# Designing a minibinder for a MarR family regulator

The target is a DNA-binding MarR family transcriptional regulator from Acidobacteriaceae.

Target sequence: MARTQKSSLATTLKQNRPFVSLEQEVYLSILRTASELSYAVDQFFRPFDITPSQYNVLRILRGAGADGLCRNEISERMVTATPDMTRLLDRMEKAGWVTRERAEEDRRQVSTHITKSGMELLARLETPTRDFVTPLFTGATISDLKTVLKVNDQIRTKLS

Starting binder: MSKKEELQEIAKKLAKIVMAGKSKKASAAGYFMYFLITSKSAEEAAKKWVEEMEKSGADKDPEVRKIVEEAKKKFLGE

Computed backbone of the complex, before any changes:
Amino acid sequence: MARTQKSSLATTLKQNRPFVSLEQEVYLSILRTASELSYAVDQFFRPFDITPSQYNVLRILRGAGADGLCRNEISERMVTATPDMTRLLDRMEKAGWVTRERAEEDRRQVSTHITKSGMELLARLETPTRDFVTPLFTGATISDLKTVLKVNDQIRTKLS
Amino acid sequence: MSKKEELQEIAKKLAKIVMAGKSKKASAAGYFMYFLITSKSAEEAAKKWVEEMEKSGADKDPEVRKIVEEAKKKFLGE
Repeated sequence: MARTQKSSLATTLKQNRPFVSLEQEVYLSILRTASELSYAVDQFFRPFDITPSQYNVLRILRGAGADGLCRNEISERMVTATPDMTRLLDRMEKAGWVTRERAEEDRRQVSTHITKSGMELLARLETPTRDFVTPLFTGATISDLKTVLKVNDQIRTKLS
Repeated sequence: MSKKEELQEIAKKLAKIVMAGKSKKASAAGYFMYFLITSKSAEEAAKKWVEEMEKSGADKDPEVRKIVEEAKKKFLGE
């Protein structure tokens, strides 16, 4: 084989010893890939003056529709744990992307709703986001992608 | 200003076009960030991005074309 294995986990980590098992290699690969992808996504959003967490909140609220969601419901649906959700929502409200209102049937419930401005922002970012993400998977077959999803789903099921 | 910093300035210009809603062909920004993040050099990023803009016809948008010409001048010797 004349081709360098620069993308292999062992090469990336400069690891000289074999992994204990294929399962260990896979789990370390998932952790490293998530770290690198998180960094790339941060870089992607920076010129747009929005964070990945703010973008994720907007997508969650758009999916919820007119009813909106309370803070805990948003937290549960986040891709990445967000320990300061209250501060995040305060900033998004100041930016005009969300509003908050008290539920009529339970005055202690505060629901968050995406604004027209937040919807317009999502619309403007849809194409750039798709065109950034899609090429990362060039060369992967549909079967490859489905296998990654299956294994990841199995892991999360065991951890839940 | 380093070559990578010059690419970041172009990224900001493309983002402004997207956020202002001035260009209906906003793909230019997404592909720019992809090549900026995945390429080994500023010249490689610019070359790949310009090729994609010309192949897709995105450079027919006047605002995108202006930035394509800037990238050619700054990084590709044009």

All structures and binding changes here are computed predictions, not laboratory measurements.

## 1. Q8Y and A58Q

Binder residues Q8, in helix 1, and A58, in a loop, make no steady contact with the target. What happens with tyrosine and glutamine in their places?

Prediction: Predicted affinity increases over the start, and this mutant becomes the current lead. Y8 lies against target R46 and P47, while Q58 makes no lasting contact. The ring's added packing is the likelier cause, though neither substitution is tested alone.

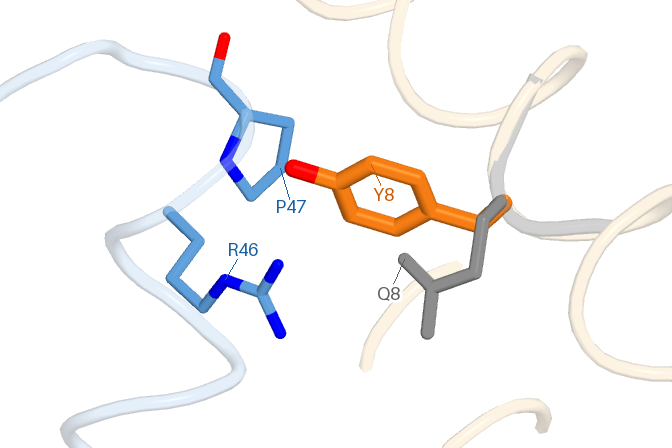
Q8Y beside target R46 and P47, with the old side chain gray, the new one orange and target residues blue. Here and below, any dashes link polar atoms that lie close in one sampled model; a bond that most other predictions lack is treated as absent in the text.

## 2. A11K

Binder A11, in helix 1, grazes target P47. How does a long, charged lysine fare here?

Prediction: Predicted affinity decreases sharply, so alanine stays. K11 meets P47, but binder Y8 loses target R46 and P47. Lysine may crowd the tyrosine off its patch.

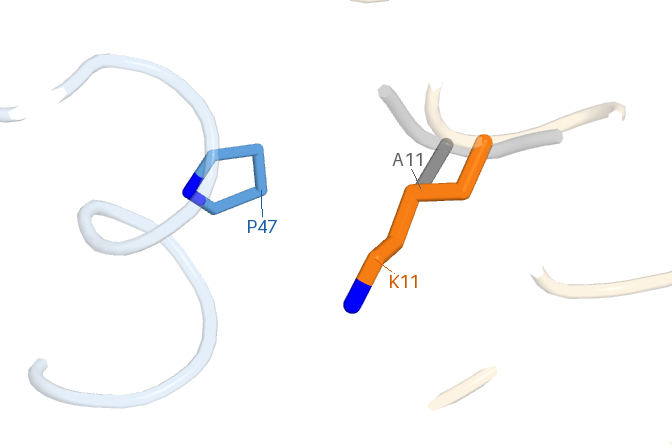
A11K beside target P47.

## 3. A26G

Binder A26, in helix 2, rests against target T127 and P128. What does removing its methyl group do?

Prediction: The substitution is expected to enhance affinity and joins the current lead. G26 only brushes the same residues. Losing the methyl may let the helix settle more comfortably against the target.

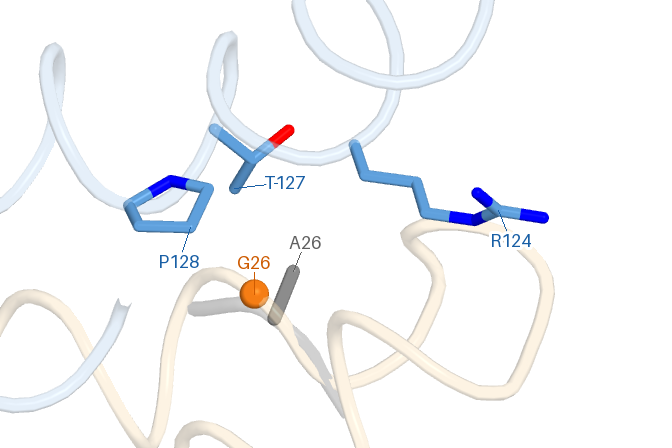
A26G with target R124, T127 and P128.

## 4. A11T

In the current lead, binder A11 sits against target P47. Does threonine suit this spot?

Prediction: Predicted binding is reduced, and A11 is retained. T11 keeps the P47 contact, but binder K12 and M33 lose theirs. Like lysine, threonine seems to take up room that its neighbors need.

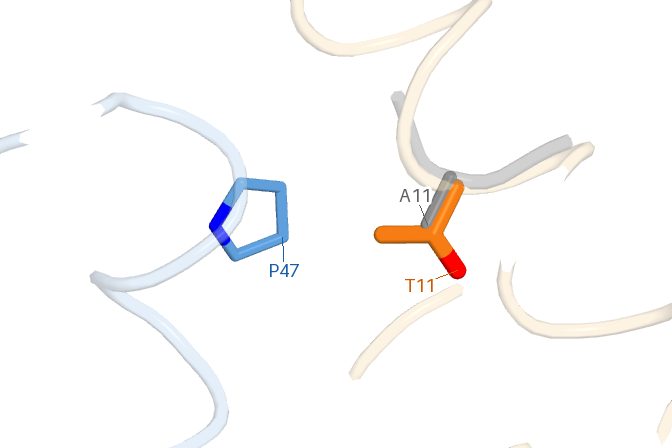
A11T beside target P47.

## 5. G21R and I37V

Binder loop residue G21 skims target R124, while I37, in helix 2, contacts target A40, Q43, F44 and F132. What follows from arginine in the loop and a shorter valine in the helix?

Prediction: The pair is expected to reduce affinity greatly and is dropped. R21 forms a salt bridge with target E120 but also lies against the positively charged R124. V37 loses F44, while binder M33 gains F132. Charge repulsion, lost hydrophobic packing or both could be responsible.

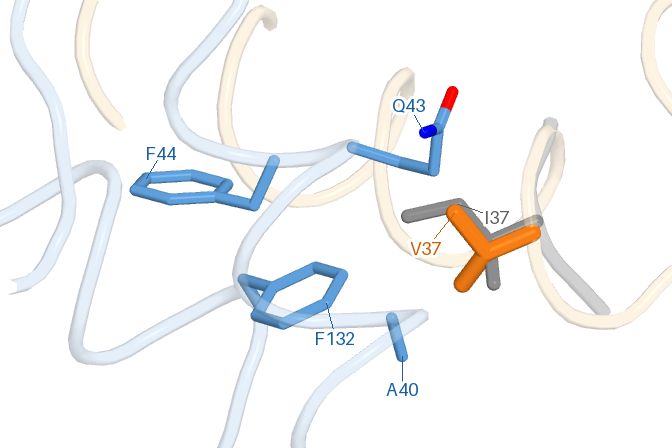
I37V with target A40, Q43, F44 and F132.

## 6. I10L

Binder I10, in helix 1, has no stable target contact. Does its isomer leucine change anything?

Prediction: Predicted binding is essentially unchanged, so I10 stays. Leucine also remains off the interface, which probably explains the tolerance, although binder A11 loses target P47.

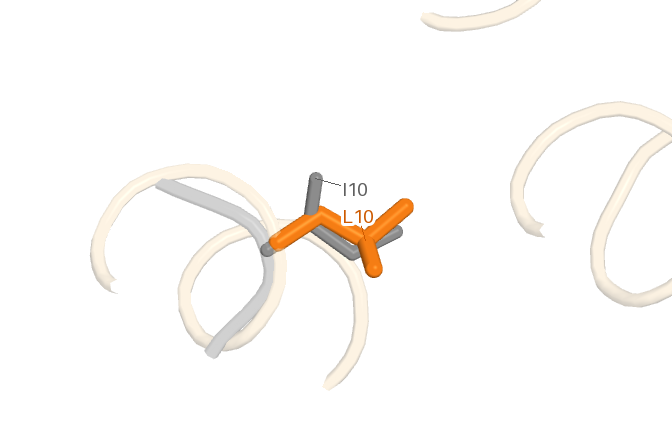
I10L, with no target residue near enough to draw.

## 7. Y31F

Binder Y31, in helix 2, leans on target D131 and P135. What if its hydroxyl is removed?

Prediction: Predicted affinity holds about level, and the current lead keeps Y31. Phenylalanine makes the same contacts, suggesting that the ring does the work.

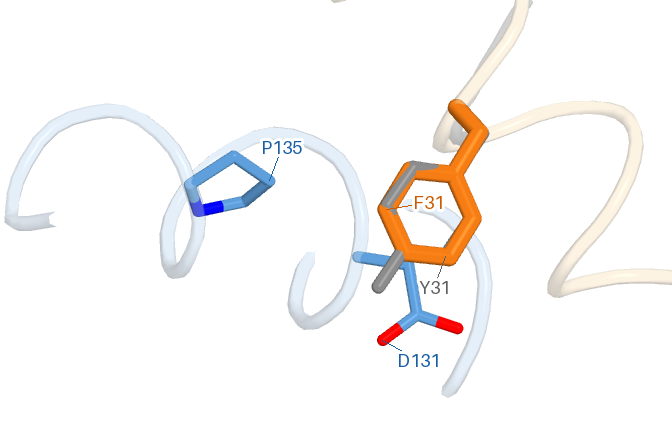
Y31F with target D131 and P135.

## 8. E54K

Binder E54, in helix 3, has no regular partner on the target. What does reversing its charge do?

Prediction: Predicted binding is about the same, and E54 remains. K54 finds no partner either, so this charge probably matters little to the interface.

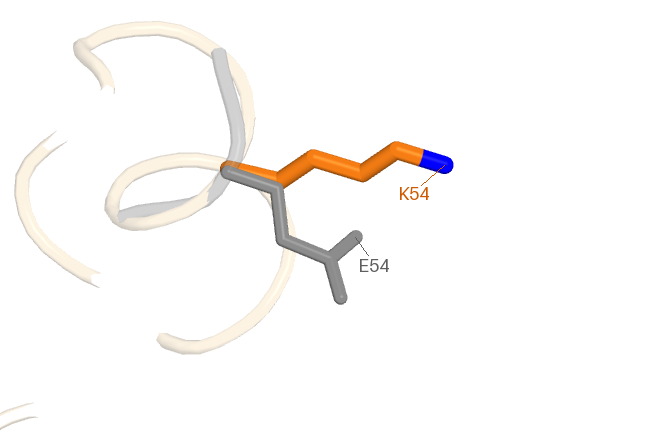
E54K, with no target residue within drawing range.

## 9. K25A and L36Y

Neither K25 nor L36, both in binder helix 2, consistently touches the target. How do alanine and tyrosine compare?

Prediction: Predicted binding is improved, and both substitutions enter the current lead. Y36 lightly touches target Q43, A25 stays off the interface, and binder K12 loses its packing against target P47. These contacts do not clearly explain the gain, and neither substitution can be credited alone.

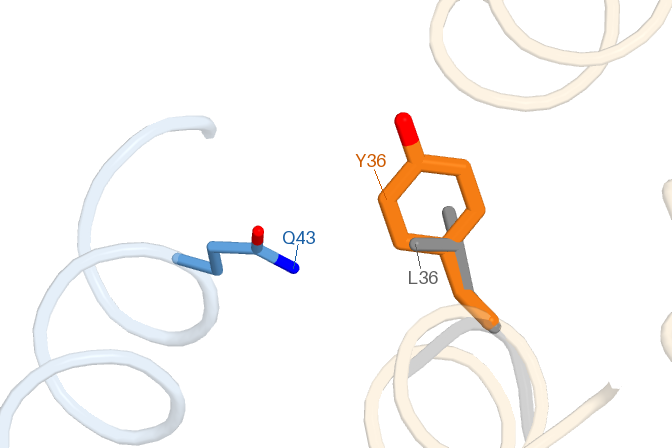
L36Y beside target Q43.

## 10. G30H and M33Q

In binder helix 2, G30 lies just within reach of target F44, P128, D131 and F132, and M33 rests on target F44 and P47. What do histidine and glutamine do here?

Prediction: Predicted affinity decreases steeply, and the current lead stands. The mutant cannot be placed reliably on the target, so its contacts are unknown. Histidine may be too bulky, and glutamine too polar for methionine's hydrophobic patch.

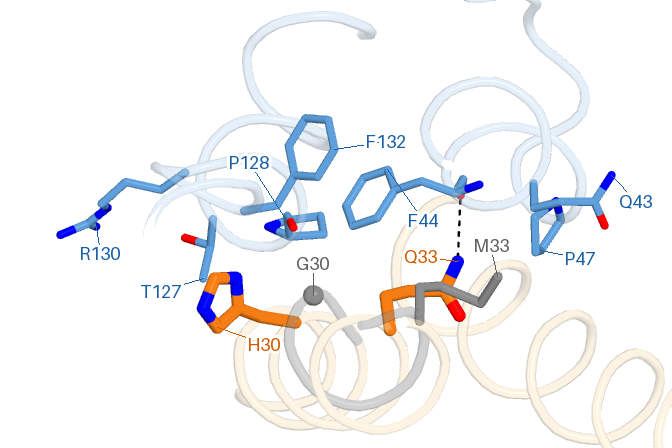
G30H and M33Q with nearby target residues, including F44, P47, P128 and F132.

## 11. K12W

Binder K12, in helix 1, makes glancing contact with target P47. What does a broad tryptophan ring bring?

Prediction: Predicted binding is roughly unchanged, so K12 stays. W12 covers target R46 and P47, and binder Y8 gains a hydrogen bond to the target's Q43 backbone. Binder M33 trades target P47 for Q43 and F132, while I37 loses target F44 and F132. The gains and losses may cancel.

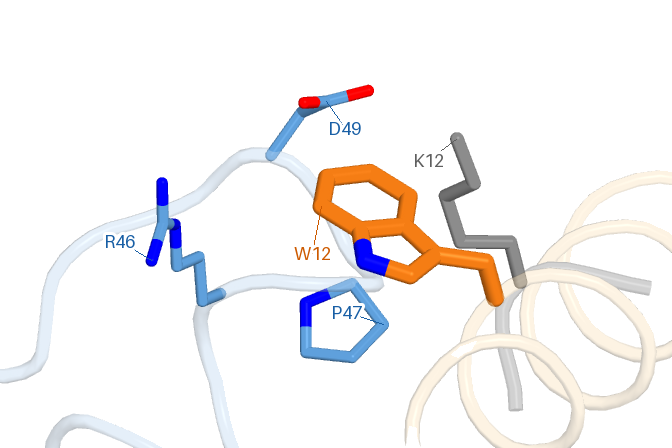
K12W with target R46, P47 and D49.

## 12. A15I and S27K

Binder A15, in helix 1, nestles against target P47 and F48, and S27, in helix 2, hydrogen-bonds to target D131. How do isoleucine and lysine fare?

Prediction: Predicted binding is strongly reduced, and neither is kept. I15 holds alanine's contacts, but binder A11 loses P47 and binder V18 loses F48, suggesting crowding. K27 touches D131 without the hydrogen bond, a second possible cost.

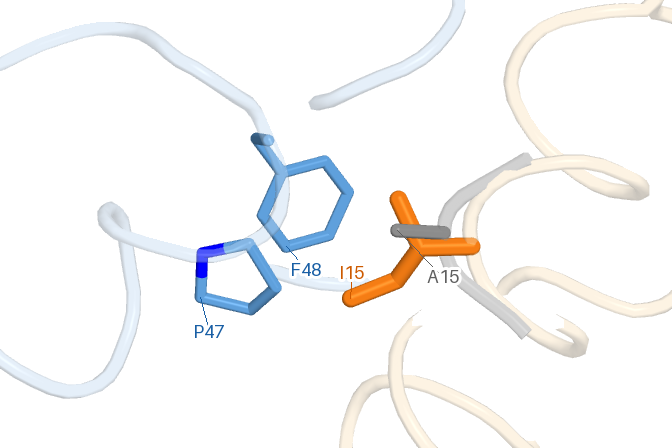
A15I with target P47 and F48.

## 13. A15E

What if binder A15, against target P47 and F48, becomes glutamate with no other change?

Prediction: This mutant is expected to reduce affinity severely and is set aside. No dependable bound arrangement emerges. A larger, charged side chain probably fits poorly against this snug, nonpolar patch.

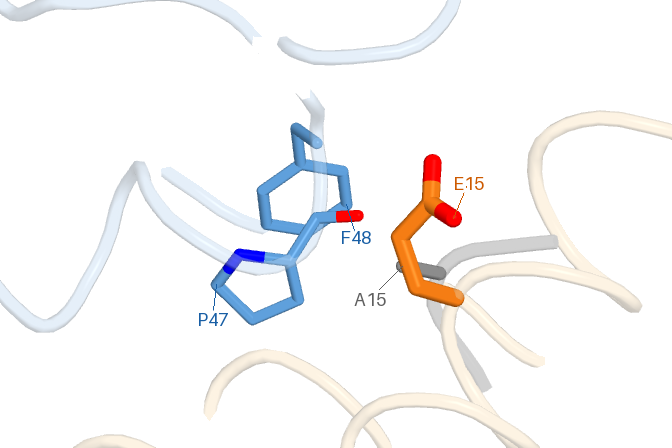
A15E with target P47 and F48.

## 14. M19D and G30V

Binder M19, in helix 1, contacts target F48 and L121 and makes a backbone hydrogen bond with target R124. Binder G30 skims the surface around target F44 and F132. What comes of aspartate and valine?

Prediction: Predicted affinity falls far below the current lead's, and both are discarded. The binding geometry is uncertain. Aspartate brings charge to a hydrophobic patch and valine adds bulk at a close approach, so either could be the cause.

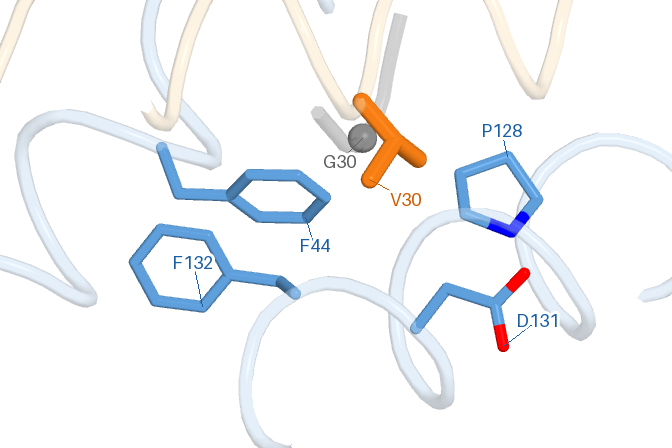
G30V with target F44, P128, D131 and F132.

## 15. Y36E

Binder Y36 just reaches target Q43. What happens when glutamate replaces the ring?

Prediction: Predicted binding is effectively unchanged, and Y36 stays. E36 has no steady target contact. Binder K12 gains target P47, M33 gains target F48, and I37 loses target F44. The ring at 36 appears dispensable.

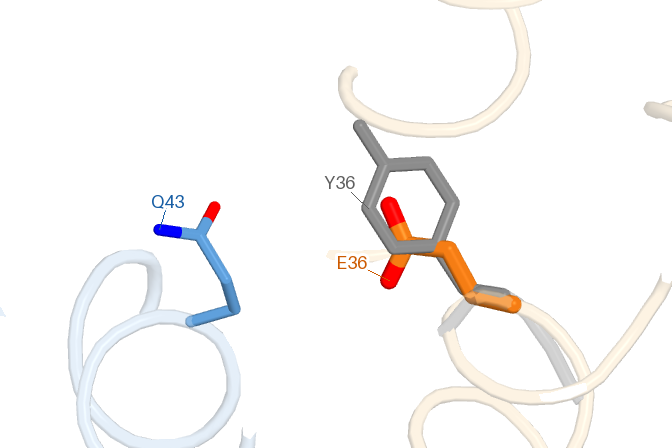
Y36E beside target Q43.

## 16. A15V and G30S

Binder A15 abuts target P47 and F48, while G30 grazes target F44, P128, D131 and F132. What does a modest enlargement of each do?

Prediction: Predicted affinity decreases greatly, so both originals remain. S30 hydrogen-bonds to the backbone of P128, D131 and F132, V15 keeps alanine's contacts, and binder M19 gains packing against target R124. However, binder A11 loses P47, and binder V18 loses F48 and R124. The new hydrogen bonds apparently cannot offset the disturbed packing.

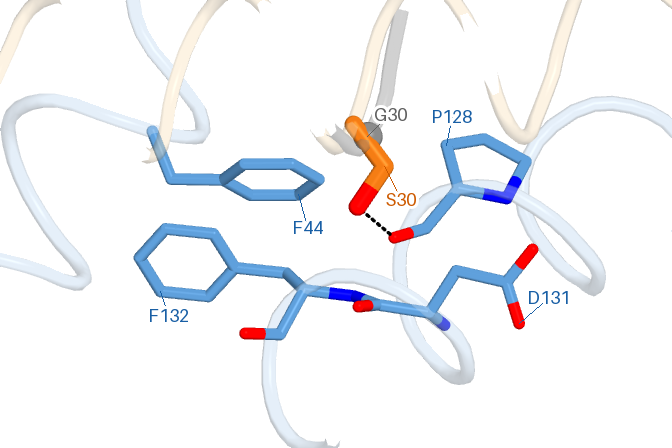
G30S with target F44, P128, D131 and F132.

## 17. Y8Q and G30N

Binder Y8 covers target R46 and P47, and G30 sits by target P128 and F132. What if position 8 reverts to glutamine while 30 becomes asparagine?

Prediction: Predicted binding is much reduced, and the current lead is retained. The modelled complex is too uncertain to read. Losing the ring and crowding position 30 are both plausible causes.

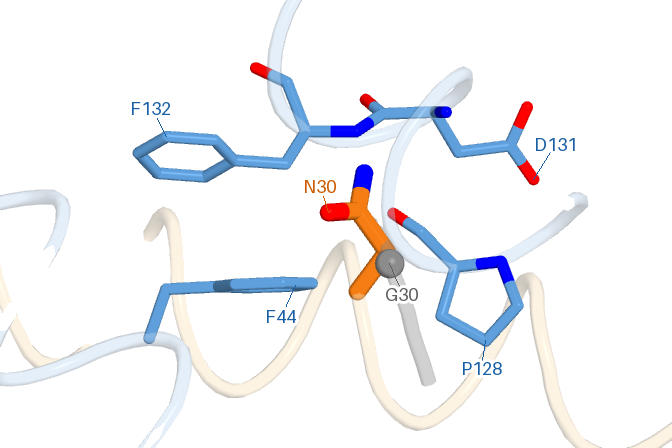
G30N with target F44, P128, D131 and F132.

## 18. S27W and G30Y

Binder S27 hydrogen-bonds to target D131, which G30 also brushes one helical turn later. How does this stretch respond to two aromatic residues?

Prediction: A large decrease in affinity is predicted, and neither is adopted. W27 contacts target T127 and R130, and Y30 contacts target F44, P128, R130 and F132. The hydrogen bond disappears, binder V18 loses target R124, and binder Y31 loses target D131 and P135. The rings may wedge the helix out of position.

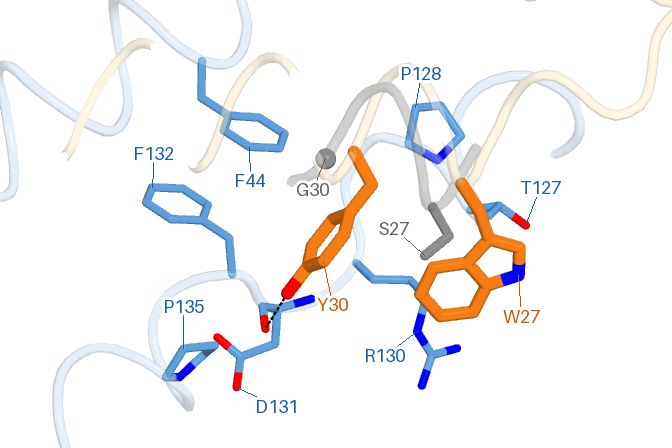
S27W and G30Y with nearby target residues, including F44, T127, R130 and F132.

## 19. A29L and G30A

In binder helix 2, A29 lightly touches target F48, and G30 skims target F44, P128, D131 and F132. What is the effect of leucine and alanine?

Prediction: Predicted binding is heavily reduced, and the pair is dropped. L29 presses against F48, and A30 against P128, D131 and F132. Binder M19 and M33 gain packing against target R124 and F132 respectively, but binder Y31 loses D131 and I37 loses F44. Even a methyl at 30 may shift the helix, though leucine could also be responsible.

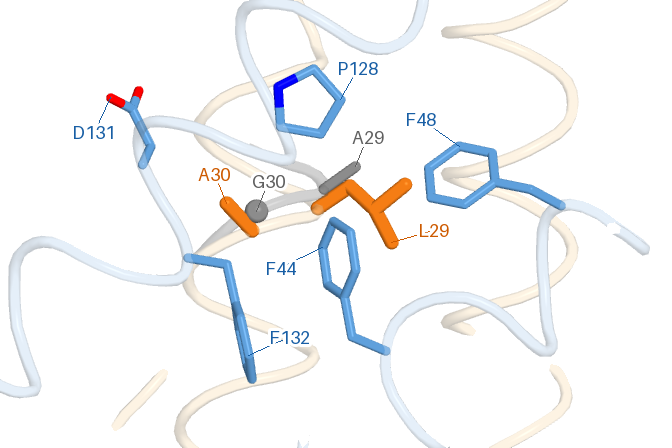
A29L and G30A with target F44, F48, P128, D131 and F132.

## The final design

The overall best is mutant 9, which carries Q8Y, K25A, A26G, L36Y and A58Q. Its predicted binding is far better than the starting binder's, and its interface is modelled with confidence.

Final sequence: MSKKEELYEIAKKLAKIVMAGKSKAGSAAGYFMYFYITSKSAEEAAKKWVEEMEKSGQDKDPEVRKIVEEAKKKFLGE

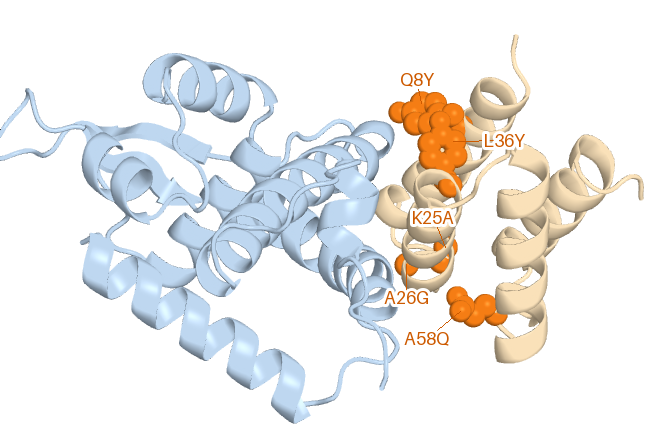
The final complex, with the target pale blue, the binder pale orange and side chains that differ from the start as orange spheres.

## What this target wants

The predictions favor two binder helices presenting a largely hydrophobic face. In helix 1, aromatic Y8 covers target R46 and P47, small A11 and A15 fit against the target's P47 and F48 patch, and nonpolar V18 and M19 surround F48. In helix 2, S27 hydrogen-bonds to target D131, and either tyrosine or phenylalanine serves at 31. Hydrophobic M33, Y34 and I37 cover the target surface around F44, F132 and L136.

Where the helices approach the target closely, the predictions favor small residues: alanine at binder positions 11 and 15, and glycine at 26 and probably 30. Every mutant replacing G30 has much lower predicted affinity, although each carries a second substitution. The predictions argue against placing charge on the hydrophobic patches, and against adding bulk that gains contacts at its neighbors' expense.